Client: The target is a bacterial HicB family antitoxin from a type II toxin-antitoxin system: MNLIIEIEQEEDGRWIAEVPDIPGALAYGHTREEAIARVKALSLRVIAERMENGEAVPEMNDVFSVTA

The starting antibody Fv is: VH: EVQLVESGGGLVQPGGSLRLSCAASGFYFGTSQIHWVRQAPGKGLEWVASIIPIEGTSYYADSVKGRFTISADTSKNTAYLQMNSLRAEDTAVYYCARFNYQRVGGKYVPFSYWGQGTLVTVSS VL: DIQMTQSPSSLSASVGDRVTITCRASQDIYDHLAWYQQKPGKAPKLLIYSASNLQSGVPSRFSGSRSGTDFTLTISSLQPEDFATYYCQQDDYSSEPWTFGQGTKVEIK

Folding the sequences together gives this model.
């Protein structure tokens, strides 16, 4: 699954980035690259928290394989 | 619906401790900024502390540093304010507030929502 | 640290009056300023965000404006339900702490 980052520059010069498929994944940066890196990190934290709480995370279905 | 419900206020002696709770619902708690703001009787609003629950990053007003600790439990959608070494000047209504951005008309705009507050009275 | 200087601290007005409240920031905060209304025993209610934008459900008699670091809340025709205390707040998303003005109490003349 490919997560899409939406990004734009605001009037005060800051960059805002969002991953629409991950609830609450929105971050600011002083540069475009910083905003992208921060929203990626935030998205992964949200995904980890959902997994730890027992929630289904279909965005990650194909990332891991279990051998048993 | 966004809801923030504060609890844990009460009467306490100087030097004592209280733990306030802020139960949240209707939004993504982990990525929201959660703030505590207090208002002494007849006075203005004073910011106390903030946290981003999933990151654990926290900030404090100088007046409470070393005495108060903000924390969050993302599995319970609840933020806490542990208040130690309480003083008479800490007497106030304590509000829990959520701050985050929403997309409105193609722009990201700040949005805040406040609970109804819980009273803390520090008195002999 | 950003300081918000709000004036006046109180005012008396009649229904129908035009009311103006000002707030000055100690440094440039762009449009990162909110206005709140608070009635006794209630939590603050957001009126204006980003200096000049009305929150959903807020009557159009409320307006906000900015000139540099000076911010103004205007009530064009005061209504009975508008008698309250008003606060400005610097609300930057960054890790900087929130800062409030000291409040303006609007009372019945």
């Amino acid at each position: 699954m490919n997560l899409i980052i939406e990004i734009e520059q605001e009037e005060d010069g800051r960059w805002i980035a969002e991953v629409p498929d991950i609830p609450g994944a929105l971050a600011y940066g002083h540069t475009r690259e910083e905003a992208i890196a921060r929203v990626k990190a935030l998205s992964l934290r949200v995904i980890a928290e959902r997994m730890e709480n027992g929630e289904a995370v279909p965005e990650m279905n194909d990332v891991f394989s279990v051998t048993a | 619906e966004v809801q923030l419900v504060e609890s844990g206020g009460g009467l306490v002696q100087p030097g004592g401790s209280l733990r306030l709770s802020c139960a949240a619902s209707g939004f993504y708690f982990g990525t929201s900024q959660i703030h505590w703001v207090r208002q002494a009787p007849g006075k203005g609003l004073e910011w106390v502390a903030s946290i981003i629950p999933i990151e654990g990053t926290s900030y404090y007003a100088d007046s409470v540093k070393g005495r108060f600790t903000i924390s969050a439990d993302t599995s319970k959608n609840t933020a806490y304010l542990q208040m130690n070494s309480l003083r008479a000047e800490d007497t106030a209504v304590y509000y829990c507030a959520r701050f985050n951005y929403q997309r409105v008309g193609g722009k990201y705009v700040p949005f805040s929502y406040w609970g109804q507050g819980t009273l803390v009275t520090v008195s002999s | 640290d950003i300081q918000m200087t709000q004036s006046p601290s109180s005012l008396s007005a009649s229904v129908g009056d035009r009311v103006t409240i000002t707030c000055r920031a100690s440094q440039d905060i762009y449009d990162h300023l909110a206005w709140y209304q608070q009635k006794p025993g209630k939590a603050p209610k957001l009126l204006i965000y980003s200096a000049s934008n009305l929150q959903s459900g807020v009557p159009s008699r409320f307006s906000g404006s900015r000139s540099g670091t000076d911010f103004t809340l205007t009530i064009s025709s005061l209504q009975p339900e508008d008698f309250a205390t008003y606060y400005c707040q610097q609300d930057d998303y960054s890790s900087e702490p929130w800062t409030f003005g000291q409040g303006t109490k609007v009372e019945i003349k």

Where does it sit?

Consultant: Across a strand surface, where I16, L26 and Y28 lie beside acidic E8 and E18, and a helical stretch carrying R38, L42, R45, V46 and E49. Loops add E11, D12, P23 and G24.

Binder residues are marked HC for heavy chain or LC for light chain, numbered sequentially along each; unmarked residues are the target's. Structures and outcomes alike come from computer prediction, not from an assay. Each variant is compared with the template, the best design so far.

Client: What does HC Y108N + LC Y30R + LC S94V do?

Consultant: Computed binding goes down. Originally, HC Y108 in CDR-H3 rests against E8, I16, E18 and L26 and hydrogen bonds to E18, LC Y30 touches D12, and LC S94 grazes R14. The variant has no reliable pose, so its contacts are unknown and no single change can be blamed.

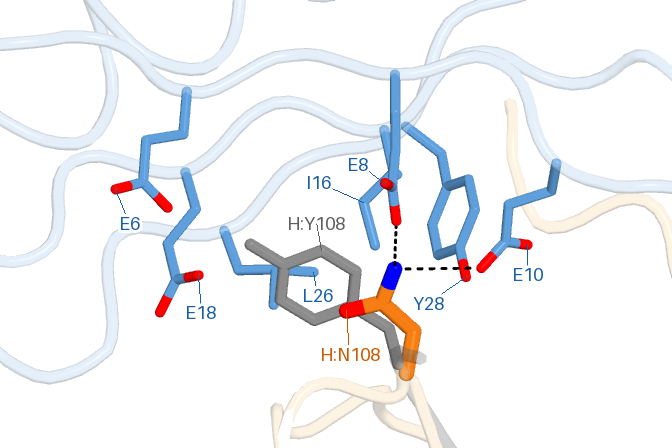
HC Y108N near target I16, E18 and L26, with the old side chain gray, the new one orange and target residues blue. Dashes in these pictures mark polar contacts in a single prediction; the description keeps to bonds found in a majority of the models.

Client: And LC D92W?

Consultant: Computed binding holds steady, and the template stays. This CDR-L3 aspartate forms a salt bridge with R14. Tryptophan instead lies against D12, hydrogen bonds to it and makes a backbone hydrogen bond with R14, while LC Y93 loses touch with Y28. The gains and losses may cancel.

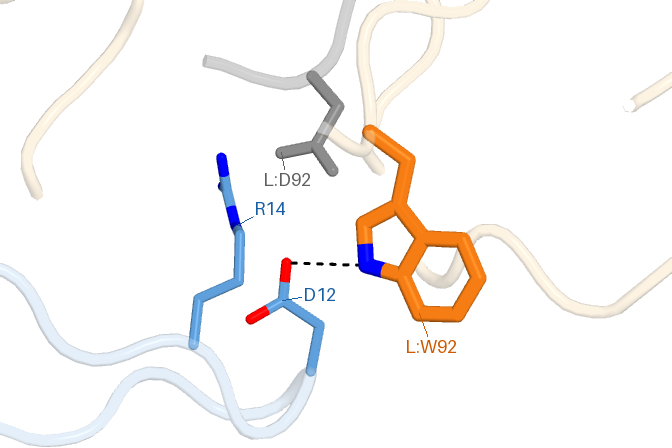
LC D92W beside target D12 and R14, with the old binder overlaid on the new pose.

Client: What about HC I54V + LC H32R + LC S94D?

Consultant: Computed binding goes up, and all three enter the template. In CDR-H2, the shorter HC V54 keeps R45 and E49 but gives up V46. In CDR-L1, LC R32 replaces histidine's hydrogen bonds to D12 and R14 with a salt bridge to D12, though it sits near the like charge of R14. LC D94 only brushes R14, H30 and R38. This variant cannot tell us which change helps.

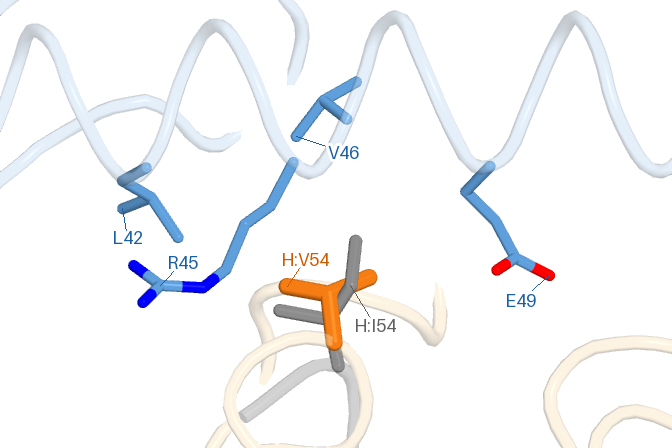
HC I54V beside target L42, R45, V46 and E49.

Client: How does HC Y101L fare?

Consultant: Computed binding rises sharply, making this the template. Both side chains at this CDR-H3 position nestle against L26 and Y28, so I infer that compact, nonpolar leucine fits that hydrophobic patch better. Elsewhere, LC Y30 gains contact with E11 and LC D94 with Y28, while HC T31 loses its hydrogen bond to the G24 backbone.

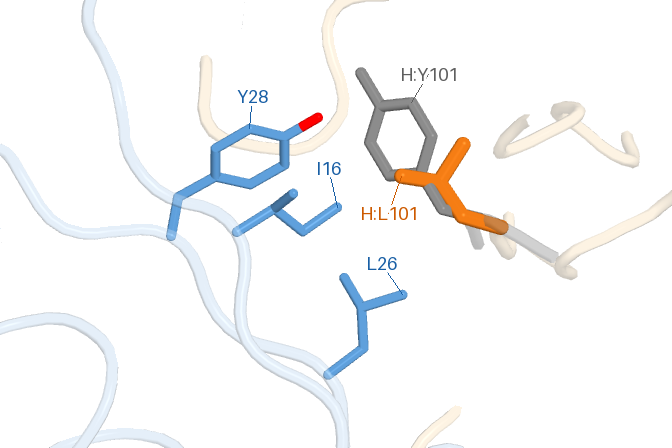
HC Y101L beside target I16, L26 and Y28.

Client: What happens with HC Y108T?

Consultant: It sends computed binding down steeply. Tyrosine covers I16, E18 and L26 and hydrogen bonds to E18, whereas threonine scarcely reaches L26. HC R103 picks up contacts with all three, including a salt bridge to E18, but apparently cannot replace the ring.

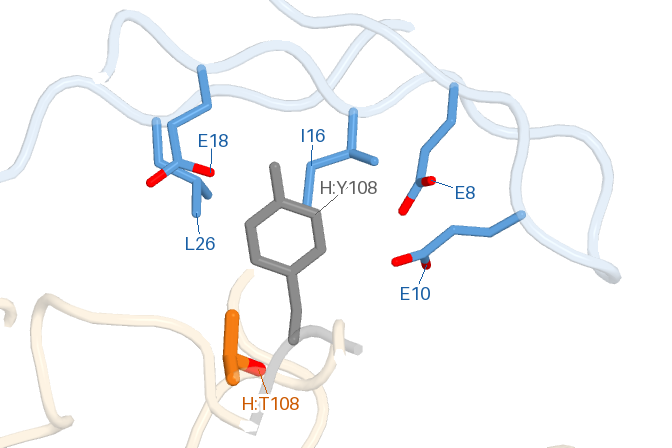
HC Y108T with target E8, E10, I16, E18 and L26.

Client: And HC E55V?

Consultant: Computed binding is essentially unchanged, so glutamate stays. It leans on L42 and R45 from CDR-H2, and valine only skims them. That contact with the helix seems to contribute little.

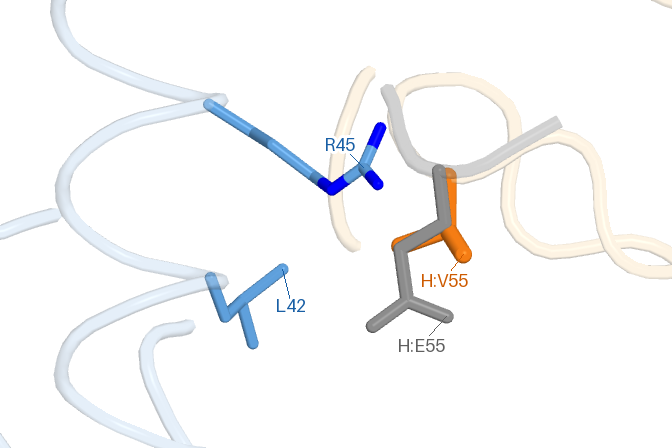
HC E55V beside target L42 and R45.

Client: What does LC Y30R do by itself?

Consultant: Down goes computed binding. Tyrosine lies against both E11 and D12, and arginine keeps only D12. A positive charge might seem suited to this acidic loop, but no salt bridge appears, and the lost contact may be the cost.

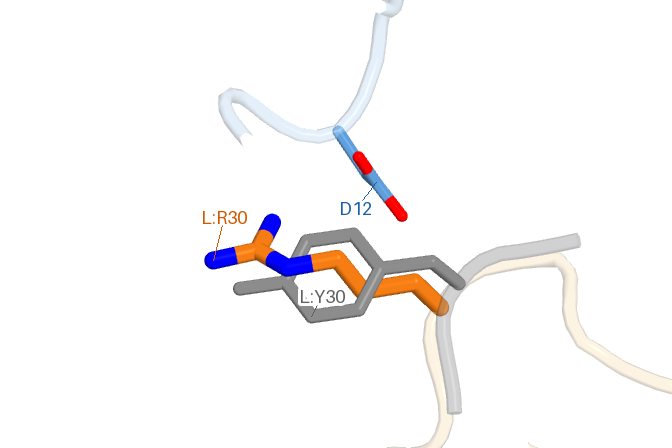
LC Y30R beside target D12, with the old binder overlaid on the new pose.

Client: What about LC R32H?

Consultant: Computed binding stays about level, and the template keeps arginine. Restoring histidine leaves only faint contact with D12 and R14. It removes the D12 salt bridge but also the like-charge encounter with R14, which may offset each other. Arginine is therefore not needed to hold the earlier gain in this template.

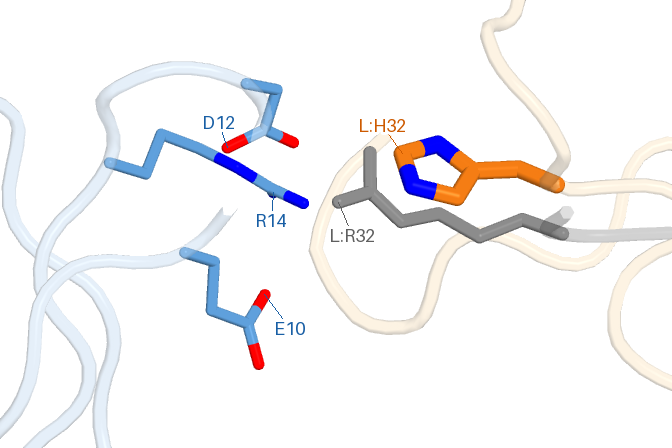
LC R32H near target E10, D12 and R14.

Client: And HC Y108R?

Consultant: Computed binding falls. Arginine hydrogen bonds to Y28 but abandons tyrosine's contacts with I16, E18 and L26, although HC R103 now touches L26. Despite the nearby glutamates, a flat ring with a hydroxyl seems to suit this surface better than a flexible cation.

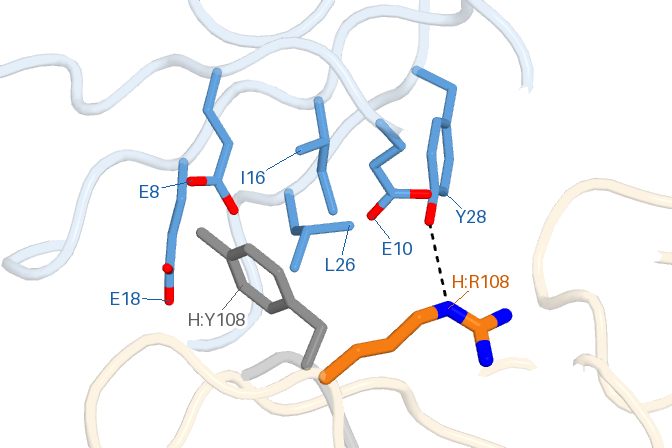
HC Y108R with target E8, E10, I16, E18, L26 and Y28.

Client: How about HC Y28F + HC R103N + LC Y93S?

Consultant: Together they bring a large drop in computed binding. In the template, HC Y28 meets P23 and V46, HC R103 forms a salt bridge with E8, and LC Y93 rests on L26 and the target's Y28. The variant cannot be placed with confidence. Losing the charge or the LC ring could matter, but the effects are inseparable here.

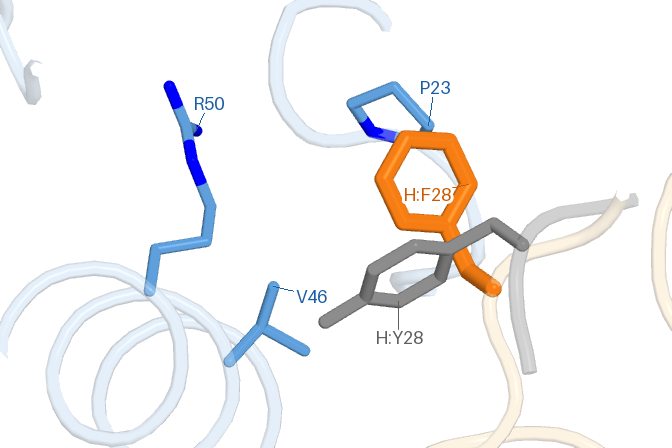
HC Y28F near target P23, V46 and R50.

Client: What does HC L101W give?

Consultant: Computed binding goes down a long way. Leucine sits against L26 and Y28, while tryptophan hardly meets L26, and HC Y108 loses its packing against E18. The double ring is probably too bulky, consistent with leucine outdoing tyrosine.

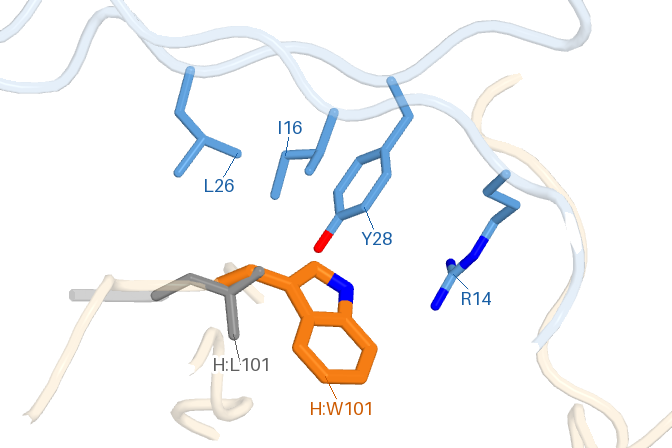
HC L101W with target R14, I16, L26 and Y28.

Client: And HC R103G?

Consultant: The fall in computed binding is large. This CDR-H3 arginine pairs with E8, and glycine makes no lasting contact with the target. That suggests the salt bridge matters, though glycine may also loosen the loop.

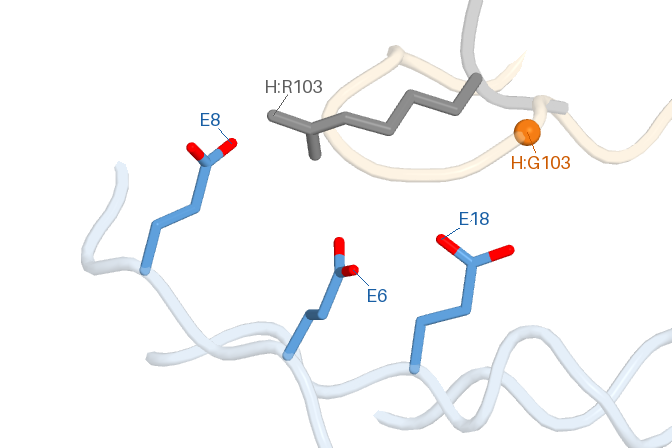
HC R103G near target E6, E8 and E18.

Client: What about LC D92G?

Consultant: Computed binding declines. Aspartate bridges to R14 while sitting near the like charge of D12; glycine merely grazes R14. New hydrogen bonds, from HC Y28 to E49 and from LC D94 to the target's Y28 backbone, do not make up the difference. Since tryptophan is tolerated in the starting design, the position may need a side chain that engages this area more than it needs a charge.

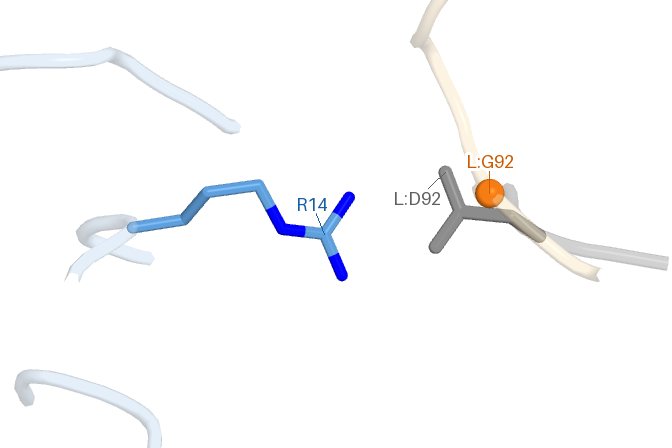
LC D92G beside target R14.

Client: How does HC L101N do?

Consultant: Computed binding drops heavily. Asparagine touches G24 instead of L26 and Y28. HC Y108 gains Y28 but loses its packing and hydrogen bond with E18, which now pairs with HC R103. Asparagine is close to leucine in size, so the patch seems to need nonpolar character as well as fit.

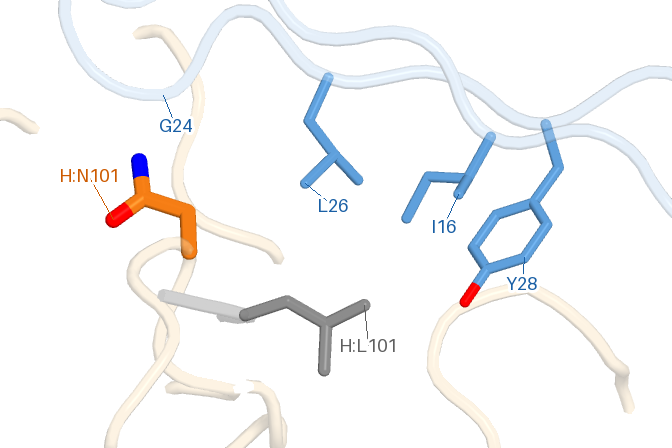
HC L101N with target I16, G24, L26 and Y28.

Client: And LC Y30V?

Consultant: There is no real shift in computed binding, so tyrosine remains. Valine keeps contact with both E11 and D12. Taken with the arginine result, this suggests that covering both matters more than having a ring.

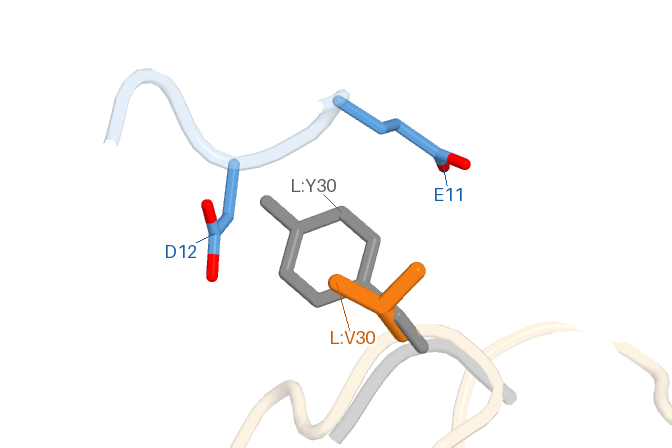
LC Y30V beside target E11 and D12.

Client: What does HC F111S do?

Consultant: Computed binding goes up, and serine joins the template. Neither residue at this CDR-H3 position makes sustained contact with the target. Elsewhere, LC D92 trades its salt bridge with R14 for a backbone hydrogen bond. The contacts don't explain the gain; an indirect effect on loop shape is only a guess.

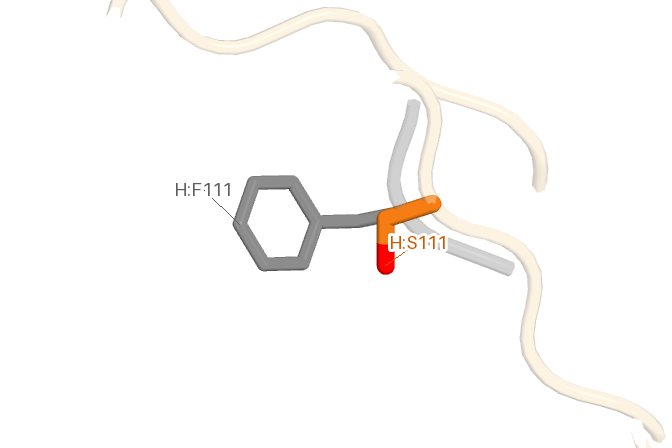
HC F111S, with no target residue close enough to draw.

Client: What about HC Y28S + HC T31I + HC L101Y?

Consultant: Computed binding goes down substantially, and no trustworthy pose emerges. In the template's CDR-H1, HC Y28 touches P23 and V46 and hydrogen bonds to E49, while HC T31 touches G24 and L42 and hydrogen bonds to the P23 backbone. The changes remove both hydroxyls from their original positions and take leucine off L26 and Y28. The earlier comparison makes HC Y101 a suspect, but each change's share is unknown.

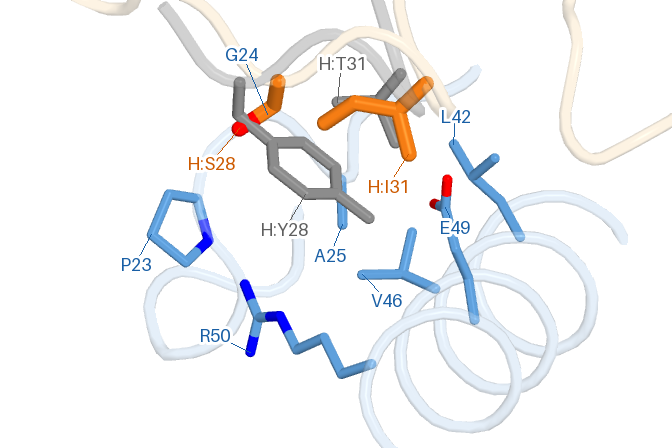
HC T31I + HC Y28S near target P23, G24, L42, V46 and E49.

Client: Which design comes out best overall?

Consultant: The one with HC I54V + HC Y101L + HC F111S + LC H32R + LC S94D. Its computed binding is far above the start's, and its interface is confidently predicted, with LC D94 now forming a salt bridge to R38. Its sequence is: VH: EVQLVESGGGLVQPGGSLRLSCAASGFYFGTSQIHWVRQAPGKGLEWVASIIPVEGTSYYADSVKGRFTISADTSKNTAYLQMNSLRAEDTAVYYCARFNLQRVGGKYVPSSYWGQGTLVTVSS VL: DIQMTQSPSSLSASVGDRVTITCRASQDIYDRLAWYQQKPGKAPKLLIYSASNLQSGVPSRFSGSRSGTDFTLTISSLQPEDFATYYCQQDDYDSEPWTFGQGTKVEIK

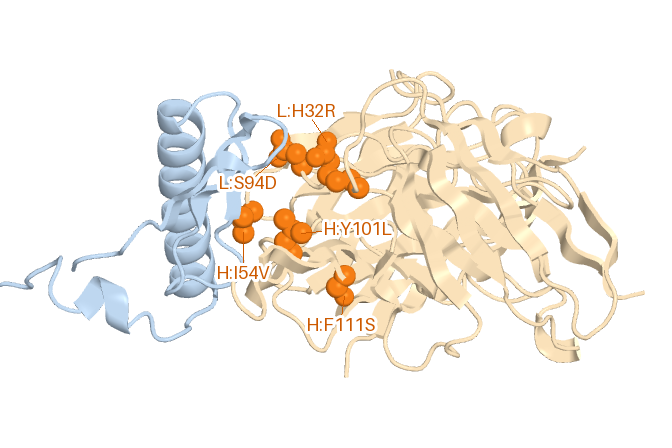
The final complex, with the target pale blue, the binder pale orange and side chains that differ from the start as orange spheres.

Client: So what does this target want from a binder?

Consultant: The predictions favor a CDR-H3 matched to the strands: a medium-sized nonpolar residue, leucine, at HC 101 against L26 and Y28; tyrosine at HC 108 covering I16 and L26 and hydrogen bonding to E18; and arginine at HC 103 pairing with E8. They also favor serine over phenylalanine at HC 111, for unclear reasons.

The edges are more forgiving. LC 30 takes tyrosine or valine against E11 and D12, LC 32 arginine or histidine, LC 92 aspartate or tryptophan, and HC 55 glutamate or valine. HC Y28, HC T31 and LC Y93 make contacts worth keeping, though none is changed alone.

The predictions argue against bulky rings or asparagine at HC 101, threonine or arginine at HC 108, glycine at HC 103 or LC 92, and arginine at LC 30. An acidic neighborhood alone is no reason to add a positive charge at the expense of close packing.